Substitutions in a nanobody against the iron-sulfur cluster assembly protein CyaY

Target, bacterial CyaY: MNDNEFNELADATLTQIETALERSGADLDFAMVSDSVLEIEFADRSKIIVNRHDAAKEIWVAARSGGFHYRWDGSCWQDTRSEEELMAALSRLISEQAREPVLLS

Starting nanobody: ELQLVESGGGLVQAGGSLTVSCAASGDIGYILMMGWSRQAPGKERELVAEIFINGAINYADTVKGRFTISRDNAKNTLYLQMNSLKPEDTAMYYCAAYALRGTRVREHWGQGTQVTVSG

Modelled complex:
Amino acid sequence: MNDNEFNELADATLTQIETALERSGADLDFAMVSDSVLEIEFADRSKIIVNRHDAAKEIWVAARSGGFHYRWDGSCWQDTRSEEELMAALSRLISEQAREPVLLS
Amino acid sequence: ELQLVESGGGLVQAGGSLTVSCAASGDIGYILMMGWSRQAPGKERELVAEIFINGAINYADTVKGRFTISRDNAKNTLYLQMNSLKPEDTAMYYCAAYALRGTRVREHWGQGTQVTVSG
């Protein structure tokens, strides 16, 4: 994957995550703090941080339970260790940290 | 510019302990993550441990329970406490920082510090 392809895909993915958060109905504060970094804030002031890493061509997620790296496999973003898909992983991590079901689709 | 300087490497006996440190200086900025990677002779560099700005920590499976990553924000210093060292832990240990520069995250690396485990 070249730099332009990654840039377009990562931008689209961060936008997809924002849109999914808006549509989820969850009472969460979230904002892009730059073009590359999305912060999600929970009621207890804890955060999940989603960022793109241009040199690695990865998306990174920092949640209370740990840090995770995702690479594009040609059709979806997969965790480099577990192979869990990014949107499913975010739904799980956000639900755990919010202590209520949140589905990102 | 952000500069990273590792120190604390050396020769240690199997089963021993060692702490390596990484001092960050210069234009520190907004650091999203700092971490340790290592490279043994003839092998690819591998992630050892990372700590994110929100405090989340990740370890490679090969070091869980033996290594502890920490940071001292007042000193801008990252640490790796290595216990129960084994010969396979012998490697050059590199500090990395991933910082927001303008609108993009950029990586910064130190020059490394050698850890050698004998016996």
């Amino acid at each position: 994957m070249n730099d332009n392809e990654f840039n377009e895909l990562a931008d689209a993915t961060l936008t997809q995550i924002e849109t999914a958060l808006e549509r989820s109905g969850a009472d969460l504060d979230f904002a892009m703090v730059s073009d590359s970094v999305l912060e999600i804030e929970f009621a207890d002031r804890s955060k999940i941080i989603v960022n793109r890493h241009d040199a690695a061509k990865e998306i990174w997620v920092a949640a209370r339970s740990g840090g995770f790296h995702y690479r594009w496999d040609g059709s979806c973003w997969q965790d480099t260790r577990s192979e869990e898909e990014l949107m499913a992983a975010l739904s799980r991590l956000i639900s755990e940290q919010a202590r209520e079901p949140v589905l990102l689709s | 510019e952000l500069q990273l300087v590792e120190s604390g490497g050396g020769l240690v006996q199997a089963g021993g302990s060692l702490t390596v440190s990484c001092a960050a200086s210069g234009d520190i900025g907004y650091i999203l993550m700092m971490g340790w990677s290592r490279q043994a002779p003839g092998k690819e560099r591998e992630l050892v441990a990372e700590i994110f700005i929100n405090g989340a920590i990740n370890y490679a499976d090969t070091v869980k329970g033996r290594f502890t990553i920490s940071r001292d924000n007042a000193k801008n210093t990252l640490y790796l406490q290595m216990n129960s060292l084994k010969p396979e832990d012998t490697a050059m240990y590199y500090c990395a920082a991933y910082a927001l520069r303008g609108t993009r995250v950029r990586e910064h690396w130190g020059q490394g510090t050698q850890v050698t485990v004998s016996g």

The site spans CyaY strands carrying Val37, Ile49, His53, Trp60, Gly67 and His69, along with helix residues such as Asp54 and loop residues such as Ser36 and Arg81. Numbering runs sequentially along each chain and follows no antibody scheme. All structures and binding outcomes here are computed, not measured. Each design makes its substitutions in the nanobody, building on the best design so far.

1. Problem: The starting nanobody has no reliable placement on CyaY, so the partners of its CDR2 residue Phe52 are unknown. Does Phe52→Met reduce predicted affinity? Solution: Yes, predicted affinity falls. A flexible chain replaces an aromatic ring, but the placement stays uncertain and no contact explains the drop.

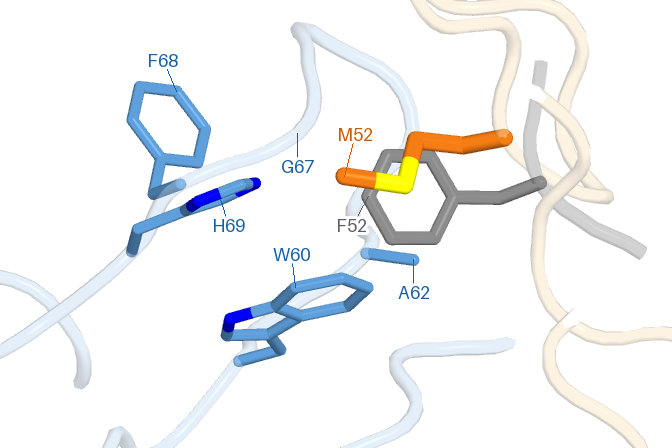
Phe52→Met near target Trp60, Ala62 and Gly67, with the old side chain gray, the new one orange and target residues blue. The close-ups each come from a single predicted structure, whose polar contacts are dashed; the text follows the consensus of the predictions, so the two can differ.

2. Problem: Asn54, also in CDR2, likewise has no established partner. Is Asn54→Arg expected to enhance or reduce affinity? Solution: It is expected to reduce it. The nanobody still lacks a dependable position, so why the longer, positive side chain fares worse is unclear.

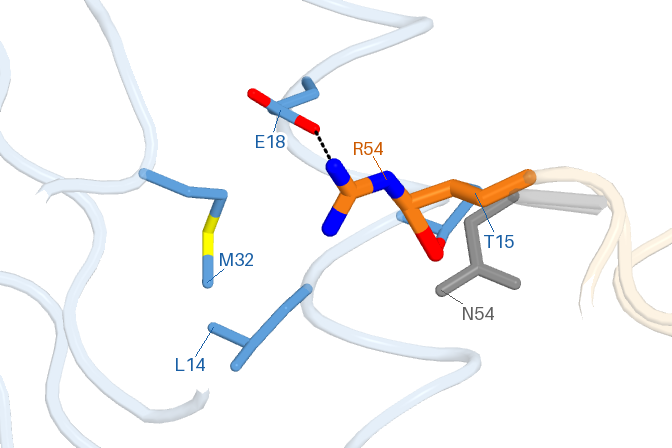
Asn54→Arg with the two designs superimposed, showing target Leu14, Thr15, Glu18 and Met32.

3. Problem: Between those positions lies Ile53, its contacts equally uncertain. Were the binder to carry Ile53→Leu, how would it fare? Solution: It is predicted to bind worse than the starting design. Only the branching of the side chain changes, and there is no trustworthy complex to show why that matters.

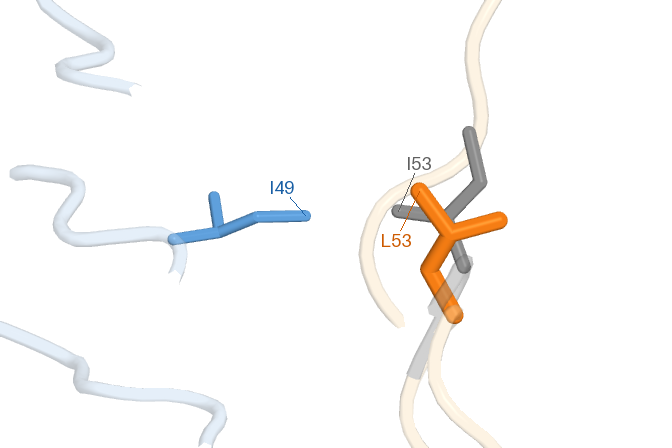
Ile53→Leu beside target Ile49.

4. Problem: Met33 is a long CDR1 side chain with no known target partner. Is Met33→Ala worth pursuing for binding? Solution: Yes, it is predicted to bind better and is carried forward. The nanobody now takes a definite position, with Ala33 grazing target Trp60. A small side chain probably leaves room for that bulky ring.

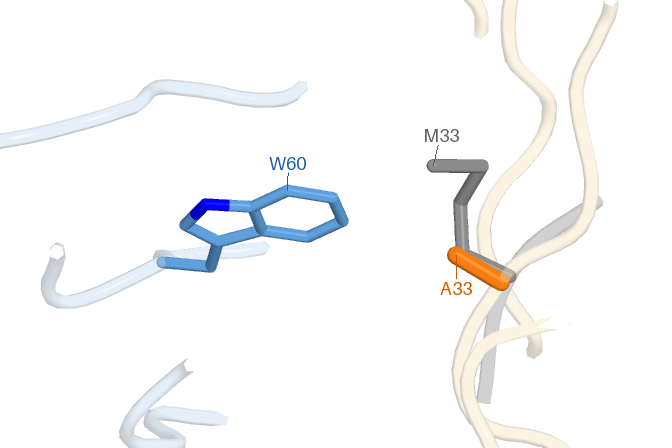
Met33→Ala beside target Trp60.

5. Problem: Tyr30 in CDR1 hydrogen-bonds to target Glu39. Does Tyr30→Arg reduce modelled affinity? Solution: Yes, modelled affinity decreases. Arg30 forms a salt bridge with Glu39 and binder Glu50 rests against target His69, but binder Leu32 and Asn54 lose their packing against target Val37 and Ala62, respectively. The new charge pair may not repay those losses.

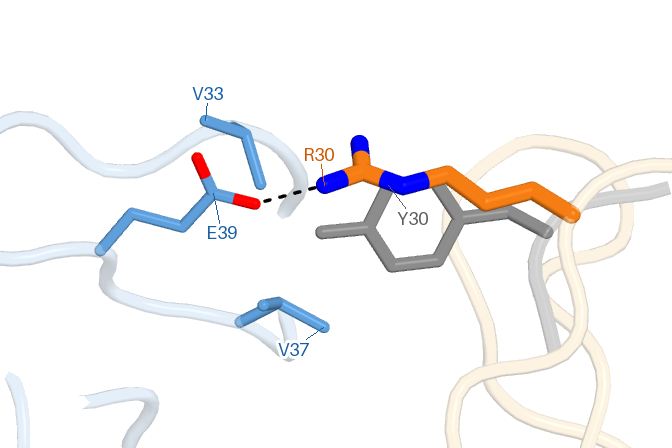
Tyr30→Arg with target Val33, Val37 and Glu39.

6. Problem: In CDR3, Leu100 lies against target Ser34, while Val105 skims target Ser36, Val37, Arg52 and Asp54. Are Leu100→Asn and Val105→Ser together expected to enhance or reduce affinity? Solution: They are expected to reduce it greatly, and the binder can no longer be placed reliably. Polar side chains may give up useful nonpolar contact, though neither substitution can be blamed individually.

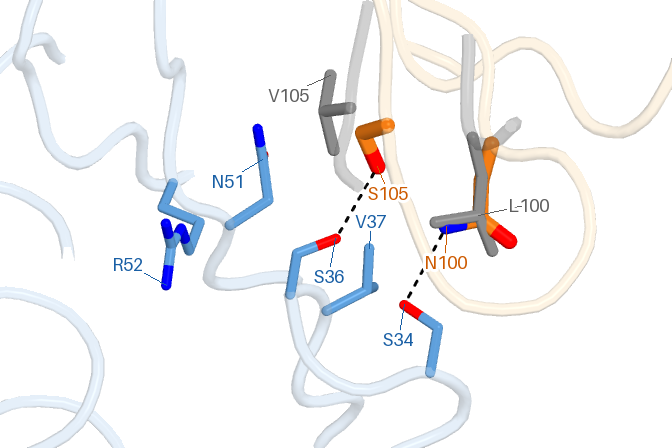
Leu100→Asn and Val105→Ser with target Ser34, Ser36, Val37 and Arg52.

7. Problem: Ala56 in CDR2 sits against target Gly66. How would a binder carrying Ala56→Trp fare? Solution: It is predicted to bind far worse than the best design so far. No convincing complex emerges, plausibly because a large indole cannot fit where a methyl group meets the target backbone.

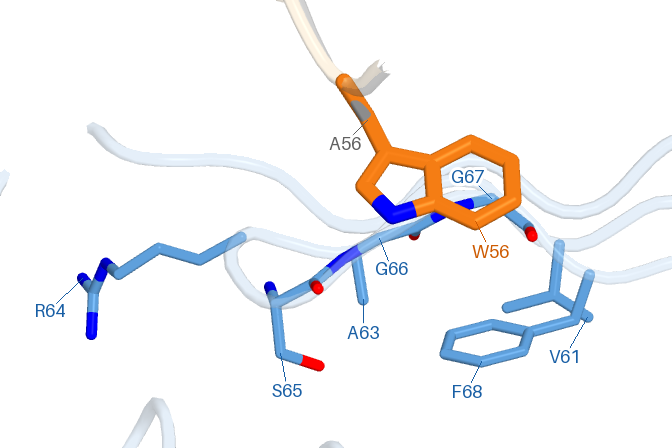
Ala56→Trp overlaid on the earlier design, with target Ala63, Ser65, Gly66 and Gly67.

8. Problem: Binder Tyr30 hydrogen-bonds to target Glu39, and Asn58 in CDR2 only brushes target Gly67 and Arg81. Is Tyr30→Arg with Asn58→Tyr worth pursuing? Solution: Yes, predicted binding improves, and both are kept. Tyr58 packs against target Gly67, His69 and Arg81, while Arg30 pairs with Glu39 but approaches the positive target Lys47. Nearby packing rearranges, with binder Glu50 meeting target Trp60 and binder Asn54 trading target Ala62 for Ile49. Since Arg30 alone fares worse in design 5, the gain points to Tyr58, whose ring probably covers surface that asparagine cannot.

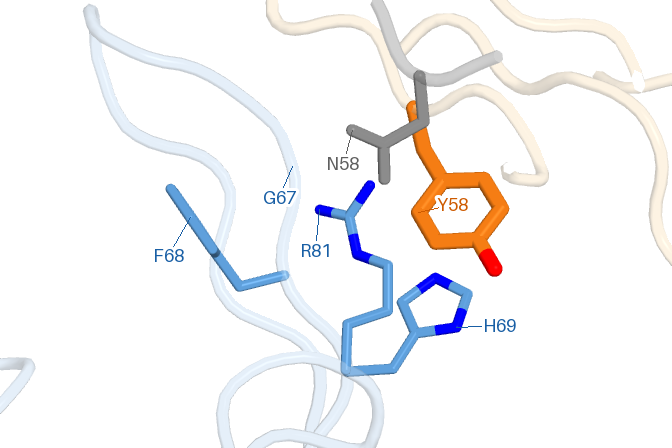
Asn58→Tyr with target Gly67, Phe68, His69 and Arg81.

9. Problem: Binder Tyr58 contacts target Gly67, His69 and Arg81, and Arg104 in CDR3 lies near the like-charged target Arg52. Do Tyr58→Asn and Arg104→Lys reduce computed affinity? Solution: Yes, computed affinity drops sharply, and the binder's position becomes uncertain. Losing the ring is a likely cause, but the effect of lysine cannot be separated out.

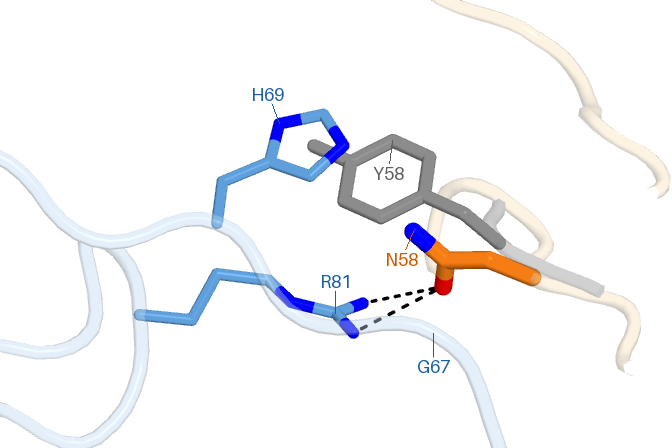
Tyr58→Asn with target Gly67, His69 and Arg81.

10. Problem: Binder Arg104 holds its positive charge close to target Arg52. Is Arg104→Thr expected to enhance or reduce affinity? Solution: It is expected to reduce it. Thr104 finds no lasting partner, and although binder Val105 settles against target Ser36, binder Thr103 loses its backbone hydrogen bond to that serine. Arginine may support the loop's shape in a way that outweighs any repulsion.

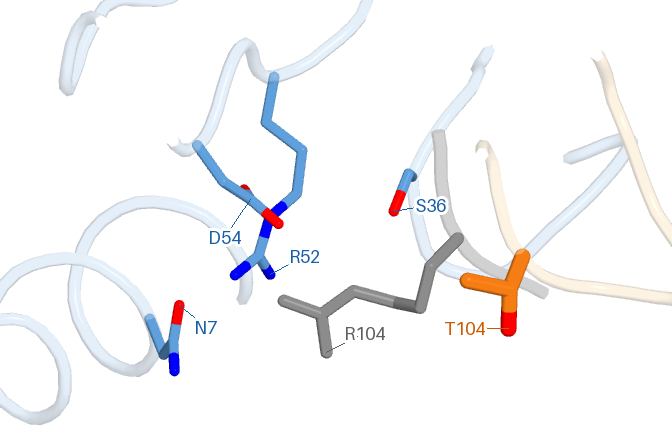
Arg104→Thr with target Asn7, Ser36, Arg52 and Asp54.

11. Problem: Glu107 in CDR3 makes glancing contact with target His53 and Ala55. Were the binder to carry Glu107→Asp, how would it fare? Solution: It is predicted to bind far better and becomes the best design so far. Asp107 hydrogen-bonds to His53. The charge is unchanged, so the shorter side chain probably places its carboxylate better, with less flexibility to lose.

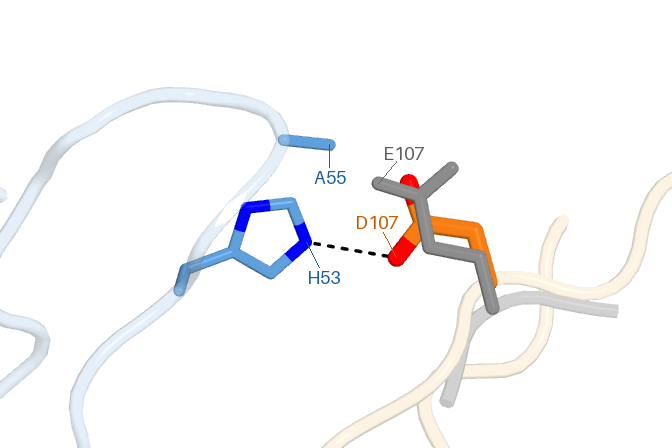
Glu107→Asp with target His53 and Ala55.

12. Problem: In CDR2, Phe52 nestles against target Trp60, Ala62 and Gly67, and Ile57 shares a backbone-to-backbone hydrogen bond with Gly67. Is Phe52→Gln with Ile57→Gln worth pursuing? Solution: No, predicted binding is far worse. The binder shifts, with Gln52 bonding to the Gly67 backbone and touching target Phe68, while Gln57 has no stable contact. Binder Glu50 and Asn54 lose their hydrogen bonds to target His69 and the Lys47 backbone, respectively. Together, the substitutions seem to unseat CDR2.

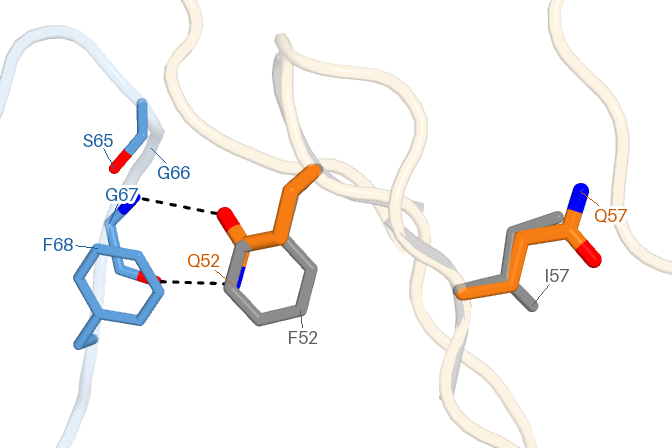
Phe52→Gln and Ile57→Gln with the designs superimposed, showing target Ser65, Gly66, Gly67 and Phe68.

13. Problem: Binder Ala56 now touches target Ala62 and Gly66, and Tyr98 in CDR3 lies against target His53 and Trp60. Do Ala56→Leu and Tyr98→Ala reduce predicted affinity? Solution: Yes, predicted affinity falls steeply, leaving no well-defined complex. Crowding at 56 would agree with design 7, but removing the ring at 98 could matter as much.

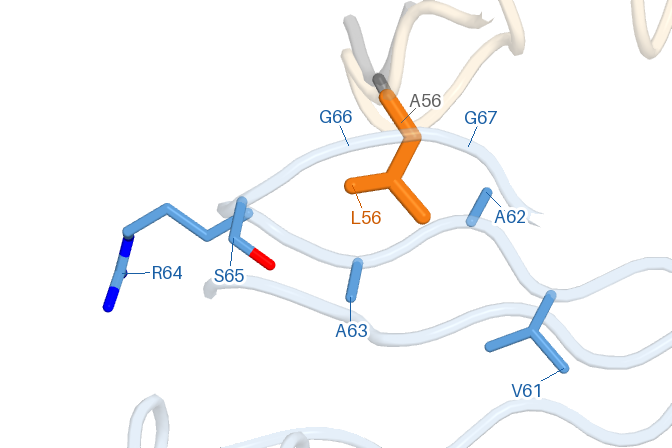
Ala56→Leu overlaid on the earlier design, with target Ala62, Ala63, Gly66 and Gly67.

14. Problem: Ile31 in CDR1 has no consistent contact with CyaY. Is Ile31→Arg expected to enhance or reduce affinity? Solution: It is expected to reduce it greatly, and the binder loses its clear placement. Target contacts do not explain this; isoleucine may help shape the nanobody's own loop.

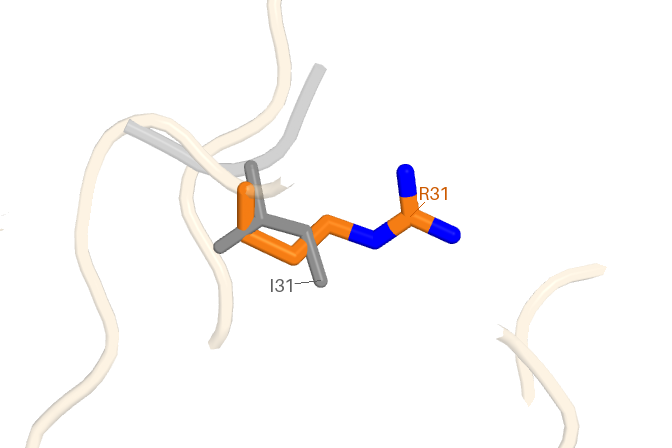
Ile31→Arg, with no target residue close enough to be drawn.

15. Problem: Binder Ile53 lightly touches target Ile49. How would a binder carrying Ile53→Val fare? Solution: Its predicted binding is about level with the best design so far, and Ile53 stays. Valine keeps the same faint contact, suggesting that isoleucine's extra carbon adds little.

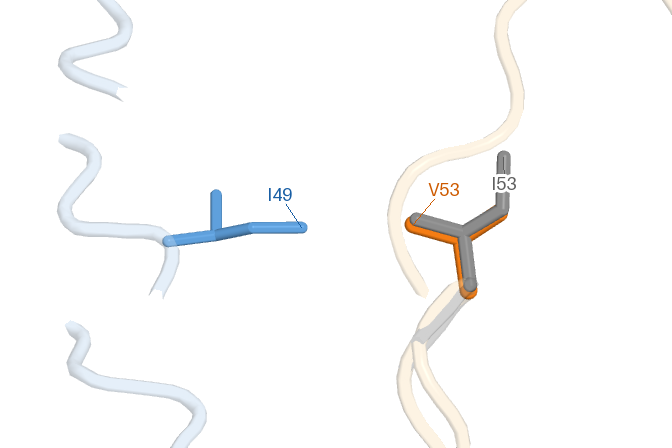
Ile53→Val beside target Ile49.

16. Problem: In CDR3, Tyr98 packs against target His53 and Trp60, and Arg106 grazes target Asp54. Is Tyr98→Phe with Arg106→Lys worth pursuing? Solution: Yes, it is predicted to bind better, and both are carried forward. Phe98 keeps the same partners, Lys106 has no steady one, and binder framework residue Leu47 now meets Trp60. The tyrosine hydroxyl appears dispensable, but the gain cannot be assigned to either substitution alone.

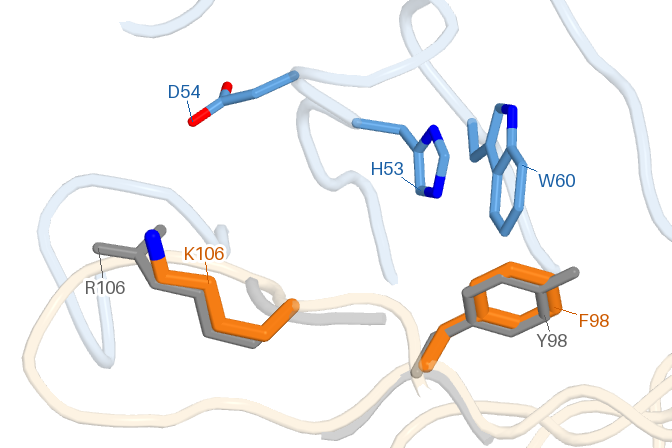
Tyr98→Phe and Arg106→Lys with target His53, Asp54 and Trp60.

17. Problem: Binder Tyr58 covers target Gly67, His69 and Arg81, and binder Asp107 hydrogen-bonds to target His53. Do Tyr58→Asn and Asp107→Glu reduce modelled affinity? Solution: Yes, modelled affinity is much lower. Asn58 hydrogen-bonds to Arg81, which also gains a salt bridge with binder Asp61 and a like-charged neighbour in binder Lys64. Glu107 merely brushes target Ala55, and binder Leu47 and Glu50 lose their packing against target Trp60. The new polar contacts apparently cannot replace the packing and the His53 bond.

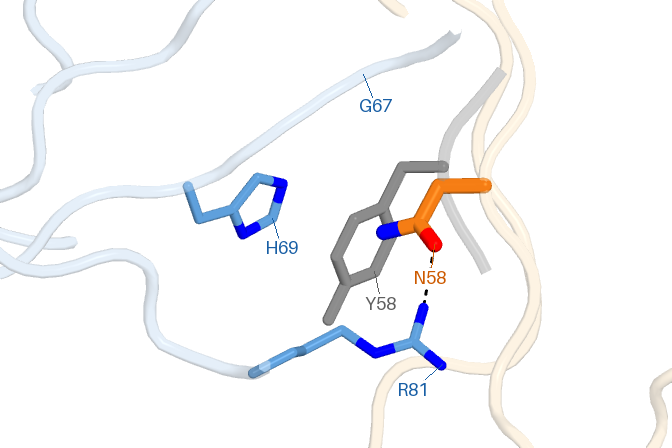
Tyr58→Asn beside target Gly67, His69 and Arg81.

18. Problem: Binder Tyr58 rests against target Gly67, His69 and Arg81, and binder Phe98 against target His53 and Trp60. Are Tyr58→Asn and Phe98→Tyr expected to enhance or reduce affinity? Solution: They are expected to reduce it greatly. Tyr98 keeps its partners, and Asn58 hydrogen-bonds to Arg81 and the Gly67 backbone. However, binder Ile57 loses its own backbone bond to Gly67, and binder Leu47 and Glu50 again stop packing against Trp60. The missing ring at 58, shared with designs 9 and 17, is a likely contributor, though it is not isolated here.

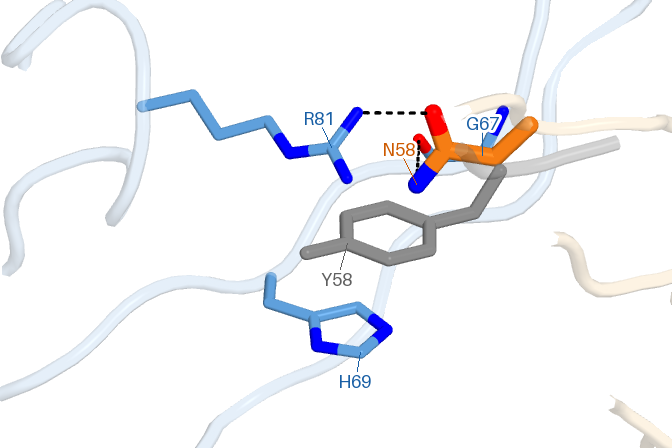
Tyr58→Asn among target Gly67, His69 and Arg81.

19. Problem: Binder Arg104 still sits near target Arg52. Were the binder to carry Arg104→Leu, how would it fare? Solution: It is predicted to bind worse than the best design so far. Leu104 only skims target Ser36 and Asp54. As with threonine, removing the charge brings no net benefit, suggesting a role for arginine that its direct contacts do not reveal.

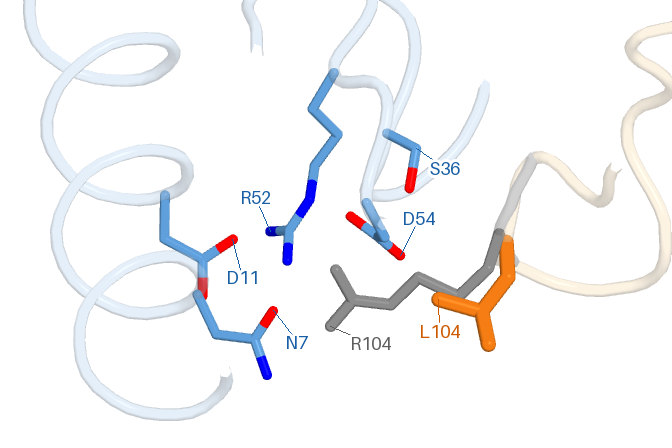
Arg104→Leu with target Asn7, Asp11, Ser36, Arg52 and Asp54.

The best overall is design 16, which carries Tyr30→Arg, Met33→Ala, Asn58→Tyr, Tyr98→Phe, Arg106→Lys and Glu107→Asp. It has a confidently modelled interface and is predicted to bind far better than the starting nanobody.

Final sequence: ELQLVESGGGLVQAGGSLTVSCAASGDIGRILAMGWSRQAPGKERELVAEIFINGAIYYADTVKGRFTISRDNAKNTLYLQMNSLKPEDTAMYYCAAFALRGTRVKDHWGQGTQVTVSG

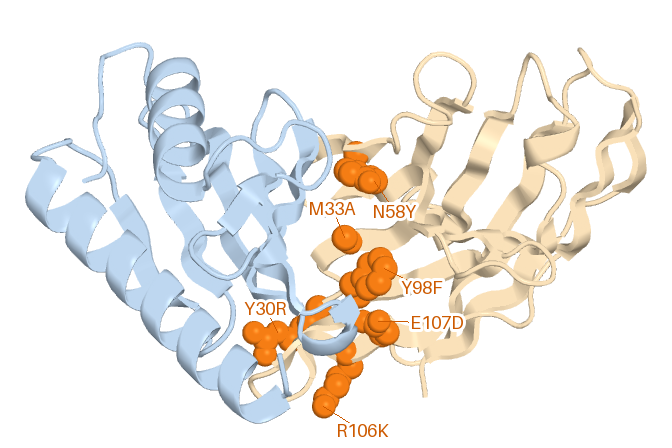
The whole final complex, with CyaY pale blue, the nanobody pale orange and side chains that differ from the start as orange spheres.

What does CyaY want from a binder? The predictions favor aromatic side chains laid across its strands: Phe52 against target Trp60, Ala62 and Gly67, Tyr58 against target Gly67, His69 and Arg81, and Phe98 against target His53 and Trp60. Beside these rings they favor alanine at binder positions 33 and 56, where space appears tight. Binder Leu47 and Glu50 add packing around Trp60, and binder Leu100 covers target Ser34.

They also favor well-placed hydrogen bonds, most clearly from a short aspartate at binder position 107 to target His53. In CDR2, Glu50 bonds to target His69, Asn54 to the target backbone at Lys47 and Ala62, and the Ile57 backbone to target Gly67. In CDR3, the Thr103 backbone bonds to target Ser36.

The predictions argue against bulk at binder position 56, arginine at 31, and threonine or leucine in place of Arg104. They also disfavor the paired substitutions that remove an interface ring or make both 100 and 105 polar. At this site, adding a salt bridge or removing a like charge is not enough by itself to improve predicted binding.